The target is the ribonuclease VapC from Actinomycetota.

Target sequence: MTVVVDTNVVLAALDPHDEEHARALAWYDLVDEDLVTTPLAVAEMDYLVARRSGRPGTQLLMTDLEAGALQVRWWATAMIETLAIARRWPELGLTDASLLALAPVVRTDRIATFDRRHFDAPRTADGDHFTLLP

Starting nanobody (numbered sequentially along the chain, as is the target): DVQLVESGGGLVQPGGSLRLSCAASGDTSDIHYMGWYRQAPGKQRELVATIFSDGFTRYADSVKGRFTISRDNAKNTVYLQMNSLRPEDTAVYYCNALRMRSLADATYYWGQGTLVTVSS

Predicted structure:
Amino acid sequence: MTVVVDTNVVLAALDPHDEEHARALAWYDLVDEDLVTTPLAVAEMDYLVARRSGRPGTQLLMTDLEAGALQVRWWATAMIETLAIARRWPELGLTDASLLALAPVVRTDRIATFDRRHFDAPRTADGDHFTLLP
Amino acid sequence: DVQLVESGGGLVQPGGSLRLSCAASGDTSDIHYMGWYRQAPGKQRELVATIFSDGFTRYADSVKGRFTISRDNAKNTVYLQMNSLRPEDTAVYYCNALRMRSLADATYYWGQGTLVTVSS
């Protein structure tokens, strides 16, 4: 199975000052699914991890990206699909919209995020709610 | 594995200072951060200060400007300098470390704790 990974889960795992630090690490310890994200989310991860956890944090992120433990996907129509979602859901930023665009491409309804407010209103292609993890 | 031993706790008057030490031994490779937590009676354990492996530091809002975390790499020891101590700083202080080889391969280590009492 596949899970789409939001920036804030990676941030929490790398920063002990995040309220969700322990939950993020516990989730990572148990996860056995393929983890996927977008280049927009990776750019956001890099910037925010550097500010909160320094170079040791960004080095861990790069290690996971190099090993394929966090896979990055960007397909031919990704930006157009992302923009359509962002226009339909104006409260989403482009990064969150890119994650929603990715979900049907990898055939999943599972999103790892602590931002439940932004992911509660959008729906899967079947009209169901996304499953929000942890 | 990794052993953490705290020292330097004690009784101090309000406005005073203490320095806590945490000596690390064993396999200290891949430590992402070391830090200090504290737990007052009847309260939840809270993070106080963190030092990452490259020397980057972070502090809880309640101690910013009063506490300083530092490291002596030659001694494999992390320090917490606590200045302008207040009665609400009274707690057992715990050293911890997170070894992290990947986001999915992380292990916590904890020391035994050292008591700090701030009272007149």

All structures and binding outcomes here come from computer modelling, not from measurement.

The first candidate has glutamate in place of Asp54 in the binder's CDR2, and the mutation is predicted to be neutral. The aspartate hydrogen-bonds to the backbone of target Arg55 and rests against Pro56. The longer glutamate still meets Pro56 but trades the hydrogen bond for a salt bridge with Arg55. One polar interaction seems to be worth about as much as the other, and the starting design remains the incumbent, the best so far.

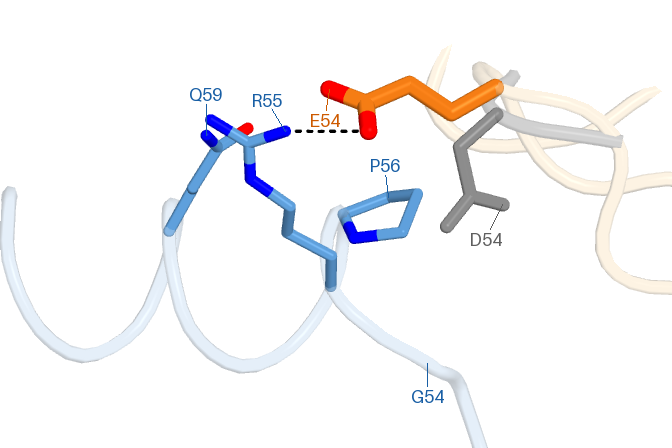
Glutamate (orange) in place of binder Asp54 (gray), with target residues, including Arg55 and Pro56, in blue. Each close-up shows one of several predicted models, with close polar atoms joined by dashes; the text counts only contacts that most of the models share.

Tyrosine in place of Phe52, also in CDR2, leaves computed binding about level. The phenylalanine lies against target Pro16 and Ser53. Tyrosine adds hydrogen bonds to Asp15 and Ser53 but gives up Pro16, so the new bonds may only repay the lost packing. Elsewhere, the backbone of binder Leu103 gains a hydrogen bond to target Asp64. The incumbent stands.

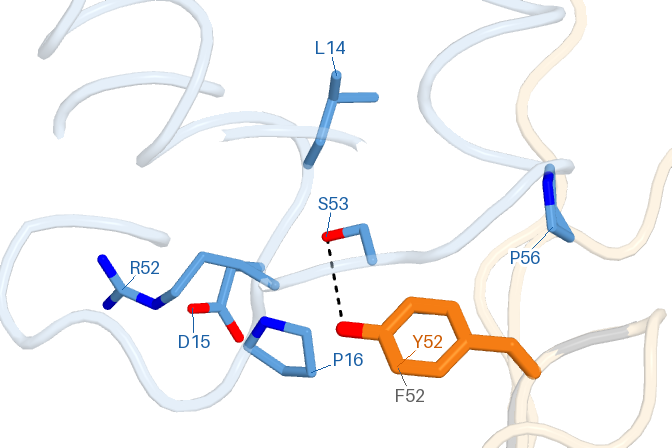
Tyrosine in place of binder Phe52, near target Asp15, Pro16 and Ser53.

In CDR3, leucine in place of Ala104 brings a predicted loss. Both side chains touch target Tyr28, so the extra carbons find no new partner. The backbone bond from binder Leu103 to target Asp64 appears here too, without rescuing the candidate. Alanine stays.

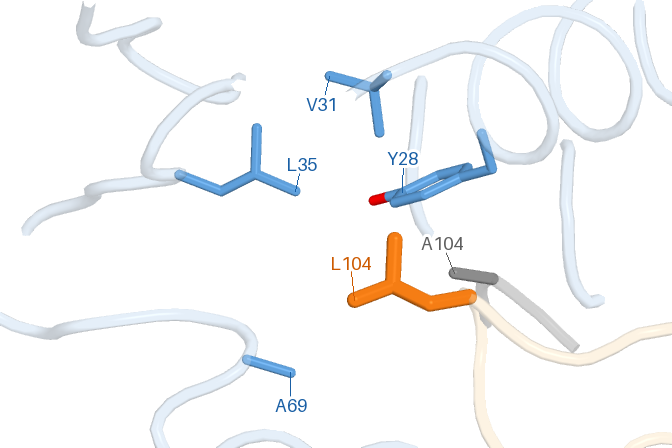
Leucine in place of binder Ala104, near target Tyr28, Val31 and Leu35.

Valine in place of Ala104 is predicted to be deleterious as well. The contacts match those of the leucine candidate, including target Tyr28 and the added bond to Asp64. They do not explain the loss, though the two results together suggest that this spot suits a small side chain better than a branched one.

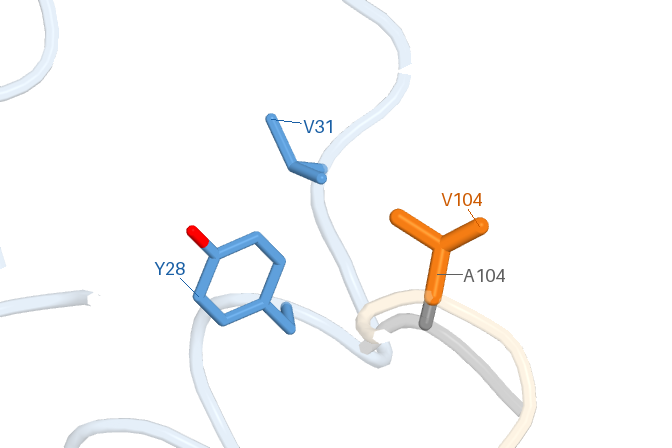
Valine in place of binder Ala104, beside target Tyr28 and Val31.

With leucine in place of Phe56 in CDR2, computed binding goes up. The aromatic ring covers target Ser53 and Gly54, where a helix ends, whereas leucine touches only Ser53. A shorter contact list does not account for a gain, but the smaller, more flexible side chain may fit this turn more easily. This candidate becomes the incumbent, and Leu56 is carried forward.

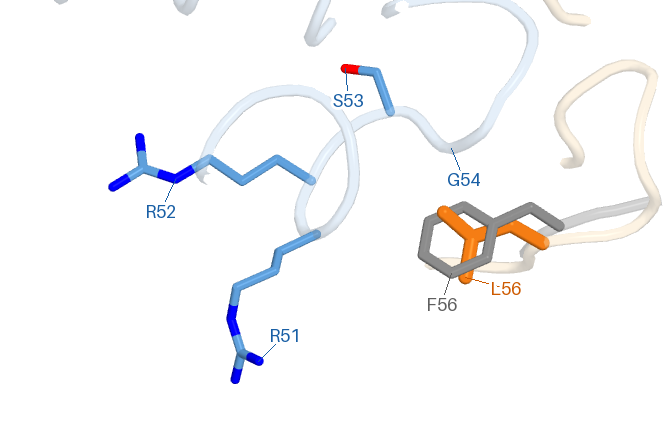
Leucine in place of binder Phe56, near target Arg52, Ser53 and Gly54.

Histidine in place of Tyr59 in CDR2 makes no appreciable difference to predicted binding. Either ring only grazes target His17, so there is little interaction to lose or improve. The incumbent keeps its tyrosine.

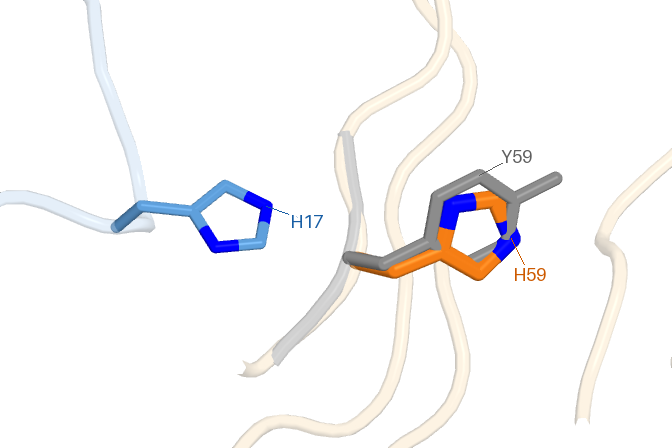
Histidine in place of binder Tyr59, with target His17.

A predicted loss comes with isoleucine in place of the binder's Ser53, in CDR2. Serine hardly reaches target Pro56, while isoleucine sits against it. That contact looks favorable in isolation, but a bulky side chain branched close to the backbone may strain the loop that holds binder Phe52 and Asp54. Serine is retained.

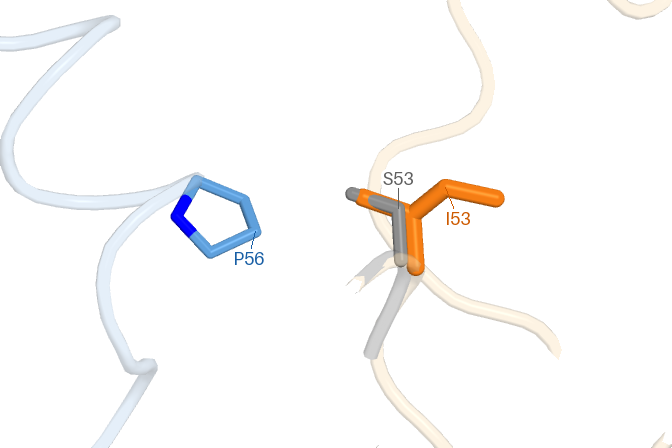
Isoleucine in place of binder Ser53, beside target Pro56.

Lysine in place of Leu103 in CDR3 sends computed binding down. In the incumbent, leucine nestles among target Leu14, Tyr28 and Asp64, and its backbone hydrogen-bonds to Asp64. Lysine keeps Leu14 and Tyr28, reaches Val10 and Ala13, and forms a salt bridge with Asp64 while losing the backbone bond. These surroundings are largely hydrophobic, and the salt bridge probably cannot repay the cost of stripping water from a charged group. Leucine stays.

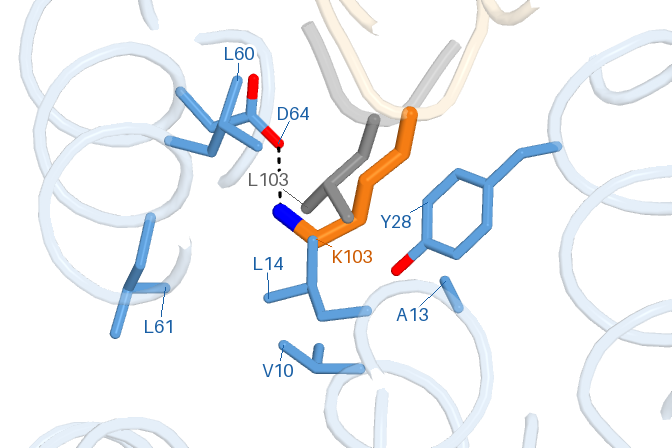
Lysine in place of binder Leu103, among target Val10, Ala13, Leu14, Tyr28 and Asp64.

The next candidate, with leucine in place of Phe52, is predicted to bind less well than the incumbent. Leucine keeps target Ser53 but loses Pro16, and the effect spreads. Binder Tyr33 and Asp54 lose their hydrogen bonds to target His21 and the Arg55 backbone, respectively, and binder Leu56 leaves target Ser53. The six-membered ring, which the neutral tyrosine mutation preserves, may help hold these neighbors in position. Phenylalanine is kept.

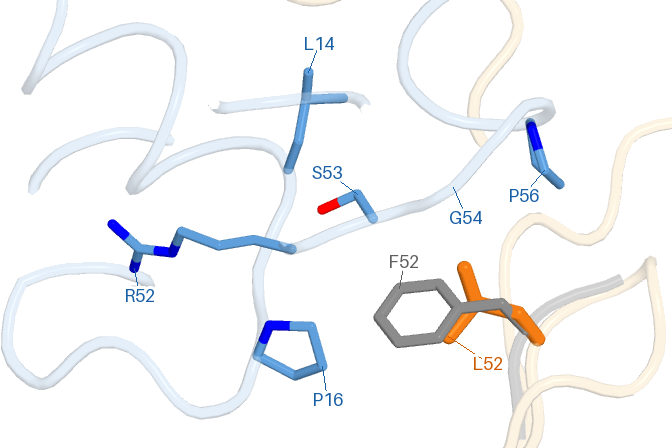
Leucine in place of binder Phe52, near target Pro16 and Ser53.

Arginine in place of Tyr59 is predicted to be neutral. Like tyrosine and histidine, it merely brushes target His17. Such different side chains giving the same result suggests that the position contributes little to the interface. The incumbent is unchanged.

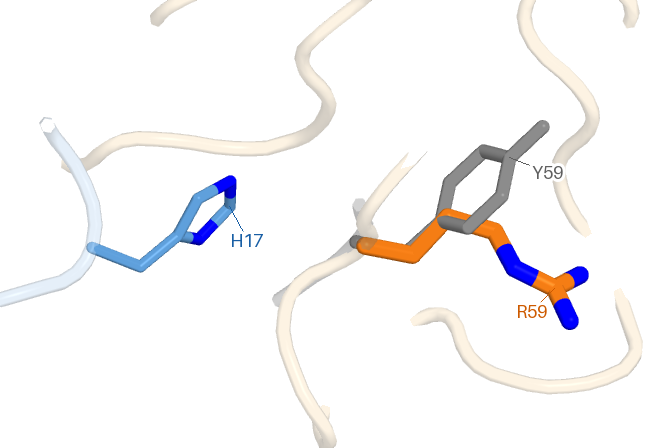
Arginine in place of binder Tyr59, with target His17.

Phenylalanine in place of Asp54 produces a large predicted loss. The ring contacts target Ser53, Pro56 and Gly57 but cannot hydrogen-bond to the Arg55 backbone. Although binder Leu103 gains target Val10, binder His32 loses Pro56, Phe52 loses Ser53, and Arg58 loses its hydrogen bond to the target's Arg52 backbone. Aspartate and glutamate both offer Arg55 a polar partner, whereas the bulky ring offers none and seems to displace its neighbors. Asp54 remains.

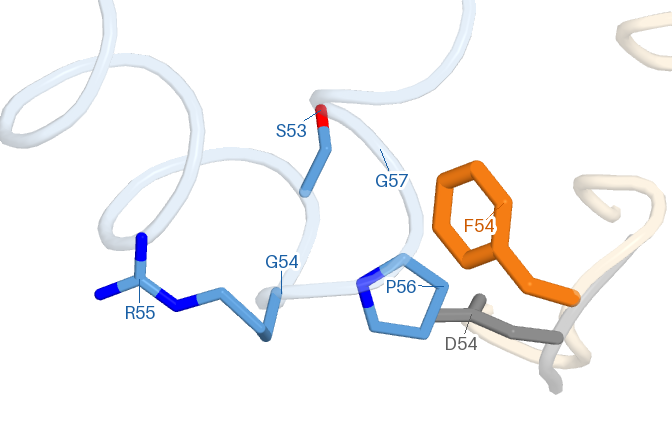
Phenylalanine in place of binder Asp54, near target Ser53, Arg55, Pro56 and Gly57.

Lysine in place of Arg58 in CDR2 is predicted to be beneficial. Both residues form a salt bridge with target Asp15, lie against His17 and hydrogen-bond to the backbone of Arg52. Lysine also brings its positive charge close to that of Arg52, normally a liability, so the contacts leave the gain unexplained. Its compact amino group may simply fit better than arginine's broad guanidinium group. This candidate, with Leu56 and Lys58, becomes the incumbent.

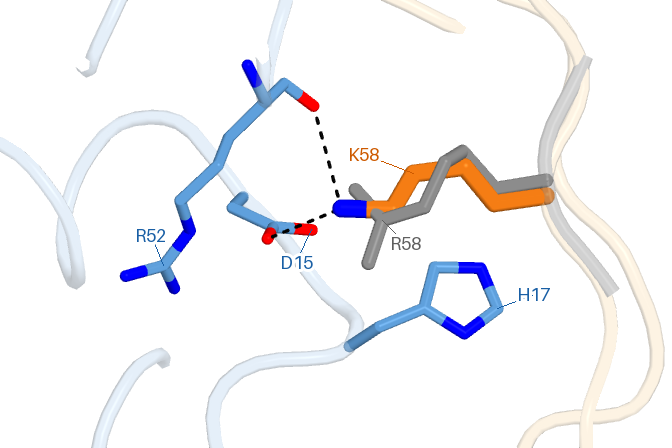
Lysine in place of binder Arg58, with target Asp15, His17 and Arg52.

Valine in place of Ala104, now tested on the new incumbent, again lowers computed binding. As before, it touches only target Tyr28, just as alanine does. The preference for the small side chain thus persists after the CDR2 mutations, and alanine is retained.

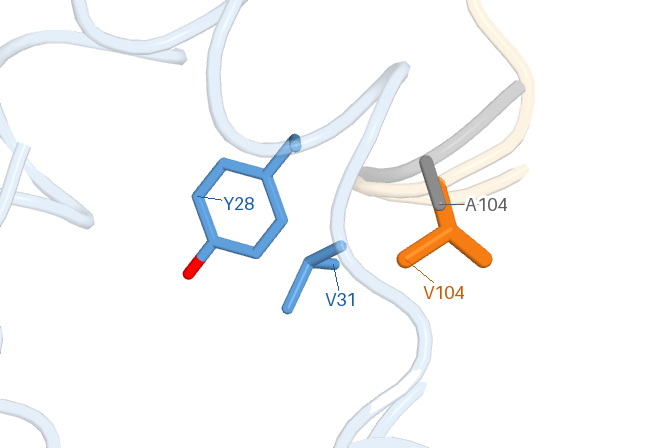
Valine in place of binder Ala104, next to target Tyr28 and Val31.

With arginine in place of Leu98 in CDR3, computed binding falls sharply. Both residues touch target Leu25, but arginine brings a charge to this hydrophobic contact and forms no salt bridge with the target. Binder Thr50 no longer nestles against target His17, Leu103 loses its packing with Asp64, and Ala104 leaves Tyr28. The long, charged side chain appears to unsettle the interface well beyond its own position. The incumbent holds.

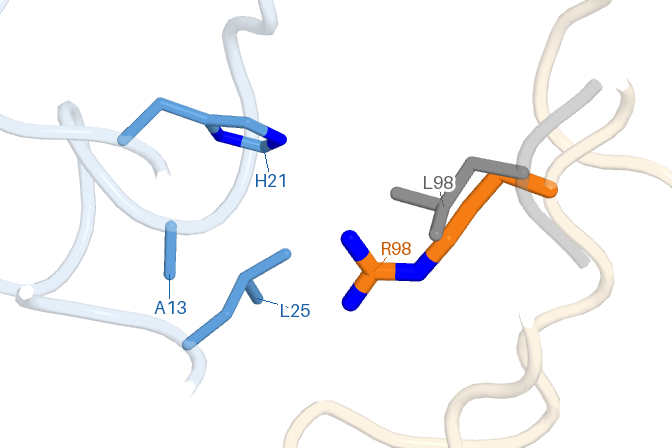
Arginine in place of binder Leu98, near target Ala13, His21 and Leu25.

Tryptophan in place of Phe52 is predicted to be deleterious. It keeps target Pro16 and Ser53, adds Asp15 and hydrogen-bonds to the Leu14 backbone, while binder Lys58 gains packing against target Arg52. The contacts alone would not suggest a loss. With tyrosine neutral and leucine deleterious, a reasonable inference is that the site suits a single aromatic ring and that the double ring crowds it. Phenylalanine stays.

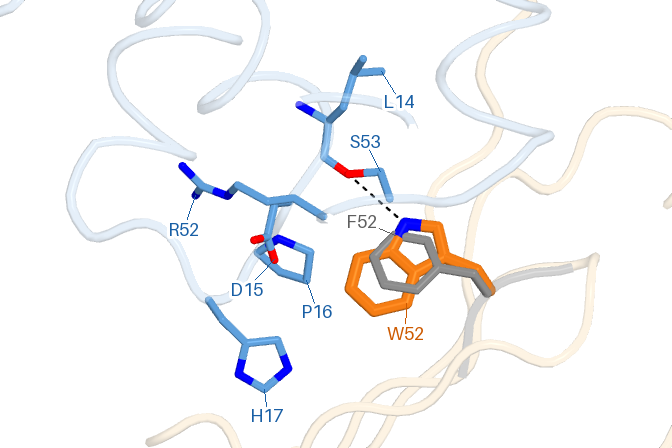
Tryptophan in place of binder Phe52, among target Leu14, Asp15, Pro16 and Ser53.

Computed binding also goes down with phenylalanine in place of Met100 in CDR3. Methionine contacts target Leu14 and Leu60, and the ring keeps both while adding Leu25. However, binder His32 loses its contact with Leu60 as binder Leu103 gains one. The reshuffling suggests that flexible methionine fits among these leucines better than a rigid ring does, and the mutation is dropped.

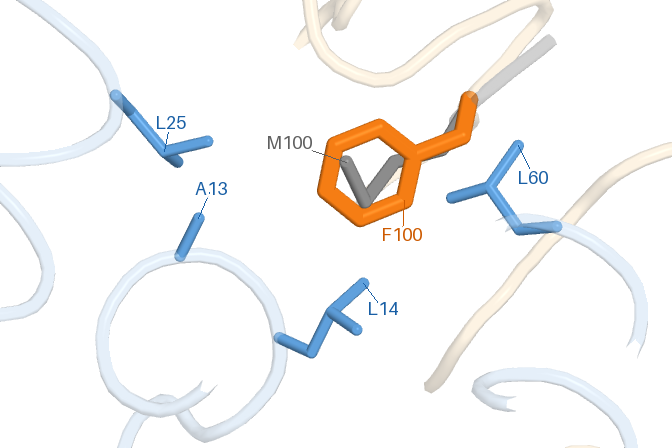
Phenylalanine in place of binder Met100, among target Leu14, Leu25 and Leu60.

Valine in place of Leu98 gives a predicted loss. The shorter side chain no longer reaches target Leu25 and makes no lasting contact with the target. Binder Ala106 picks up Leu25, but binder His32 loses both its packing and its hydrogen bond with target Leu14. Taken with the arginine result, this suggests that position 98 needs leucine's reach as well as its nonpolar character. Leucine is kept.

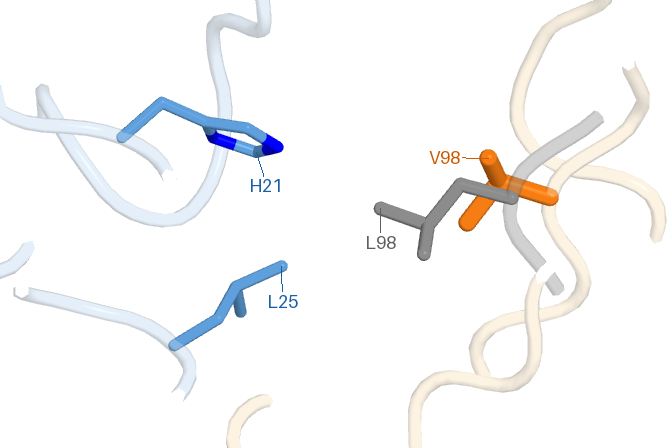
Valine in place of binder Leu98, near target His21 and Leu25.

Aspartate in place of Tyr108 in CDR3 leaves predicted binding essentially unchanged. The tyrosine hydrogen-bonds to target His21 and leans against Leu25, while aspartate has no consistent contact with the target. The tyrosine's interactions appear dispensable, perhaps because binder Tyr33 and Leu98 engage the same target residues. With no predicted gain, the incumbent stands.

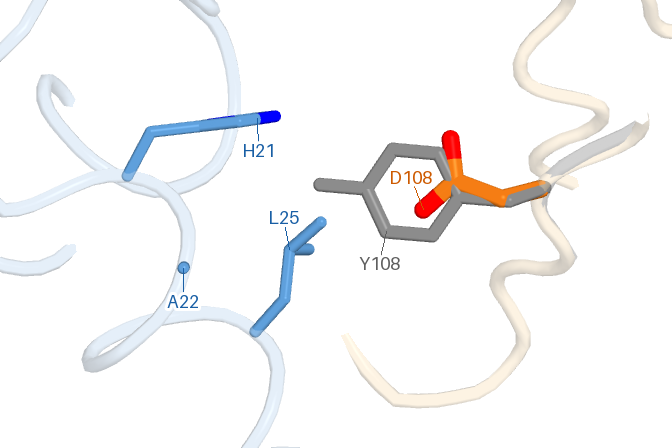
Aspartate in place of binder Tyr108, near target His21, Ala22 and Leu25.

The best design overall carries two mutations, leucine in place of Phe56 and lysine in place of Arg58. It is predicted to bind far better than the starting nanobody, and its interface is modelled with confidence.

Final sequence: DVQLVESGGGLVQPGGSLRLSCAASGDTSDIHYMGWYRQAPGKQRELVATIFSDGLTKYADSVKGRFTISRDNAKNTVYLQMNSLRPEDTAVYYCNALRMRSLADATYYWGQGTLVTVSS

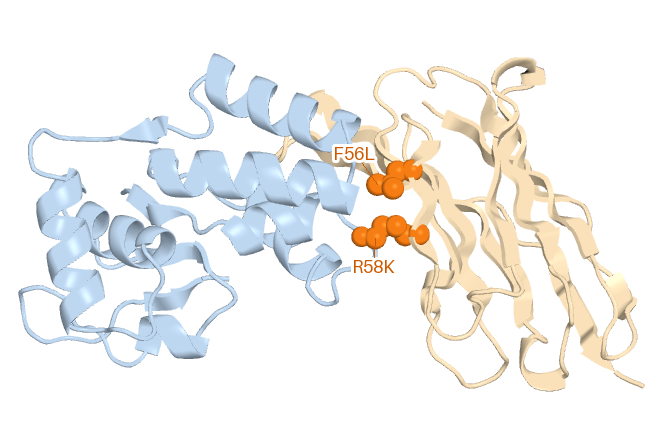
The final complex, with the target in pale blue, the binder in pale orange, and binder Leu56 and Lys58 as orange spheres.

Against VapC, the predictions favor a binder that covers two neighboring surfaces. One comprises the target's loop from Asp15 to His17 and the turn from Arg52 to Pro56. Here the binder does best with a single aromatic ring at position 52, an acidic residue at 54 facing target Arg55, and lysine at 58 paired with target Asp15. Serine is preferred to isoleucine at 53, and leucine to phenylalanine at 56. Binder His32, Tyr33, Leu47 and Thr50 also contact the target around its loop, although their preferences are untested.

The other surface is the hydrophobic patch of target Leu14, Leu25, Tyr28 and Leu60. The predictions favor nonpolar CDR3 side chains of matching size: leucine at 98 and 103, methionine at 100 and alanine at 104. Binder positions 59 and 108 tolerate the mutations tried.

The predictions argue most strongly against an aromatic ring at 54 and a positive charge at 98. They also disfavor lysine at 103, a shorter side chain at 98, leucine at 52, and added bulk at 52, 53, 100 or 104 beyond the tolerated tyrosine at 52. On this target, computed binding appears to reward a close fit of size and chemistry more than additional contacts.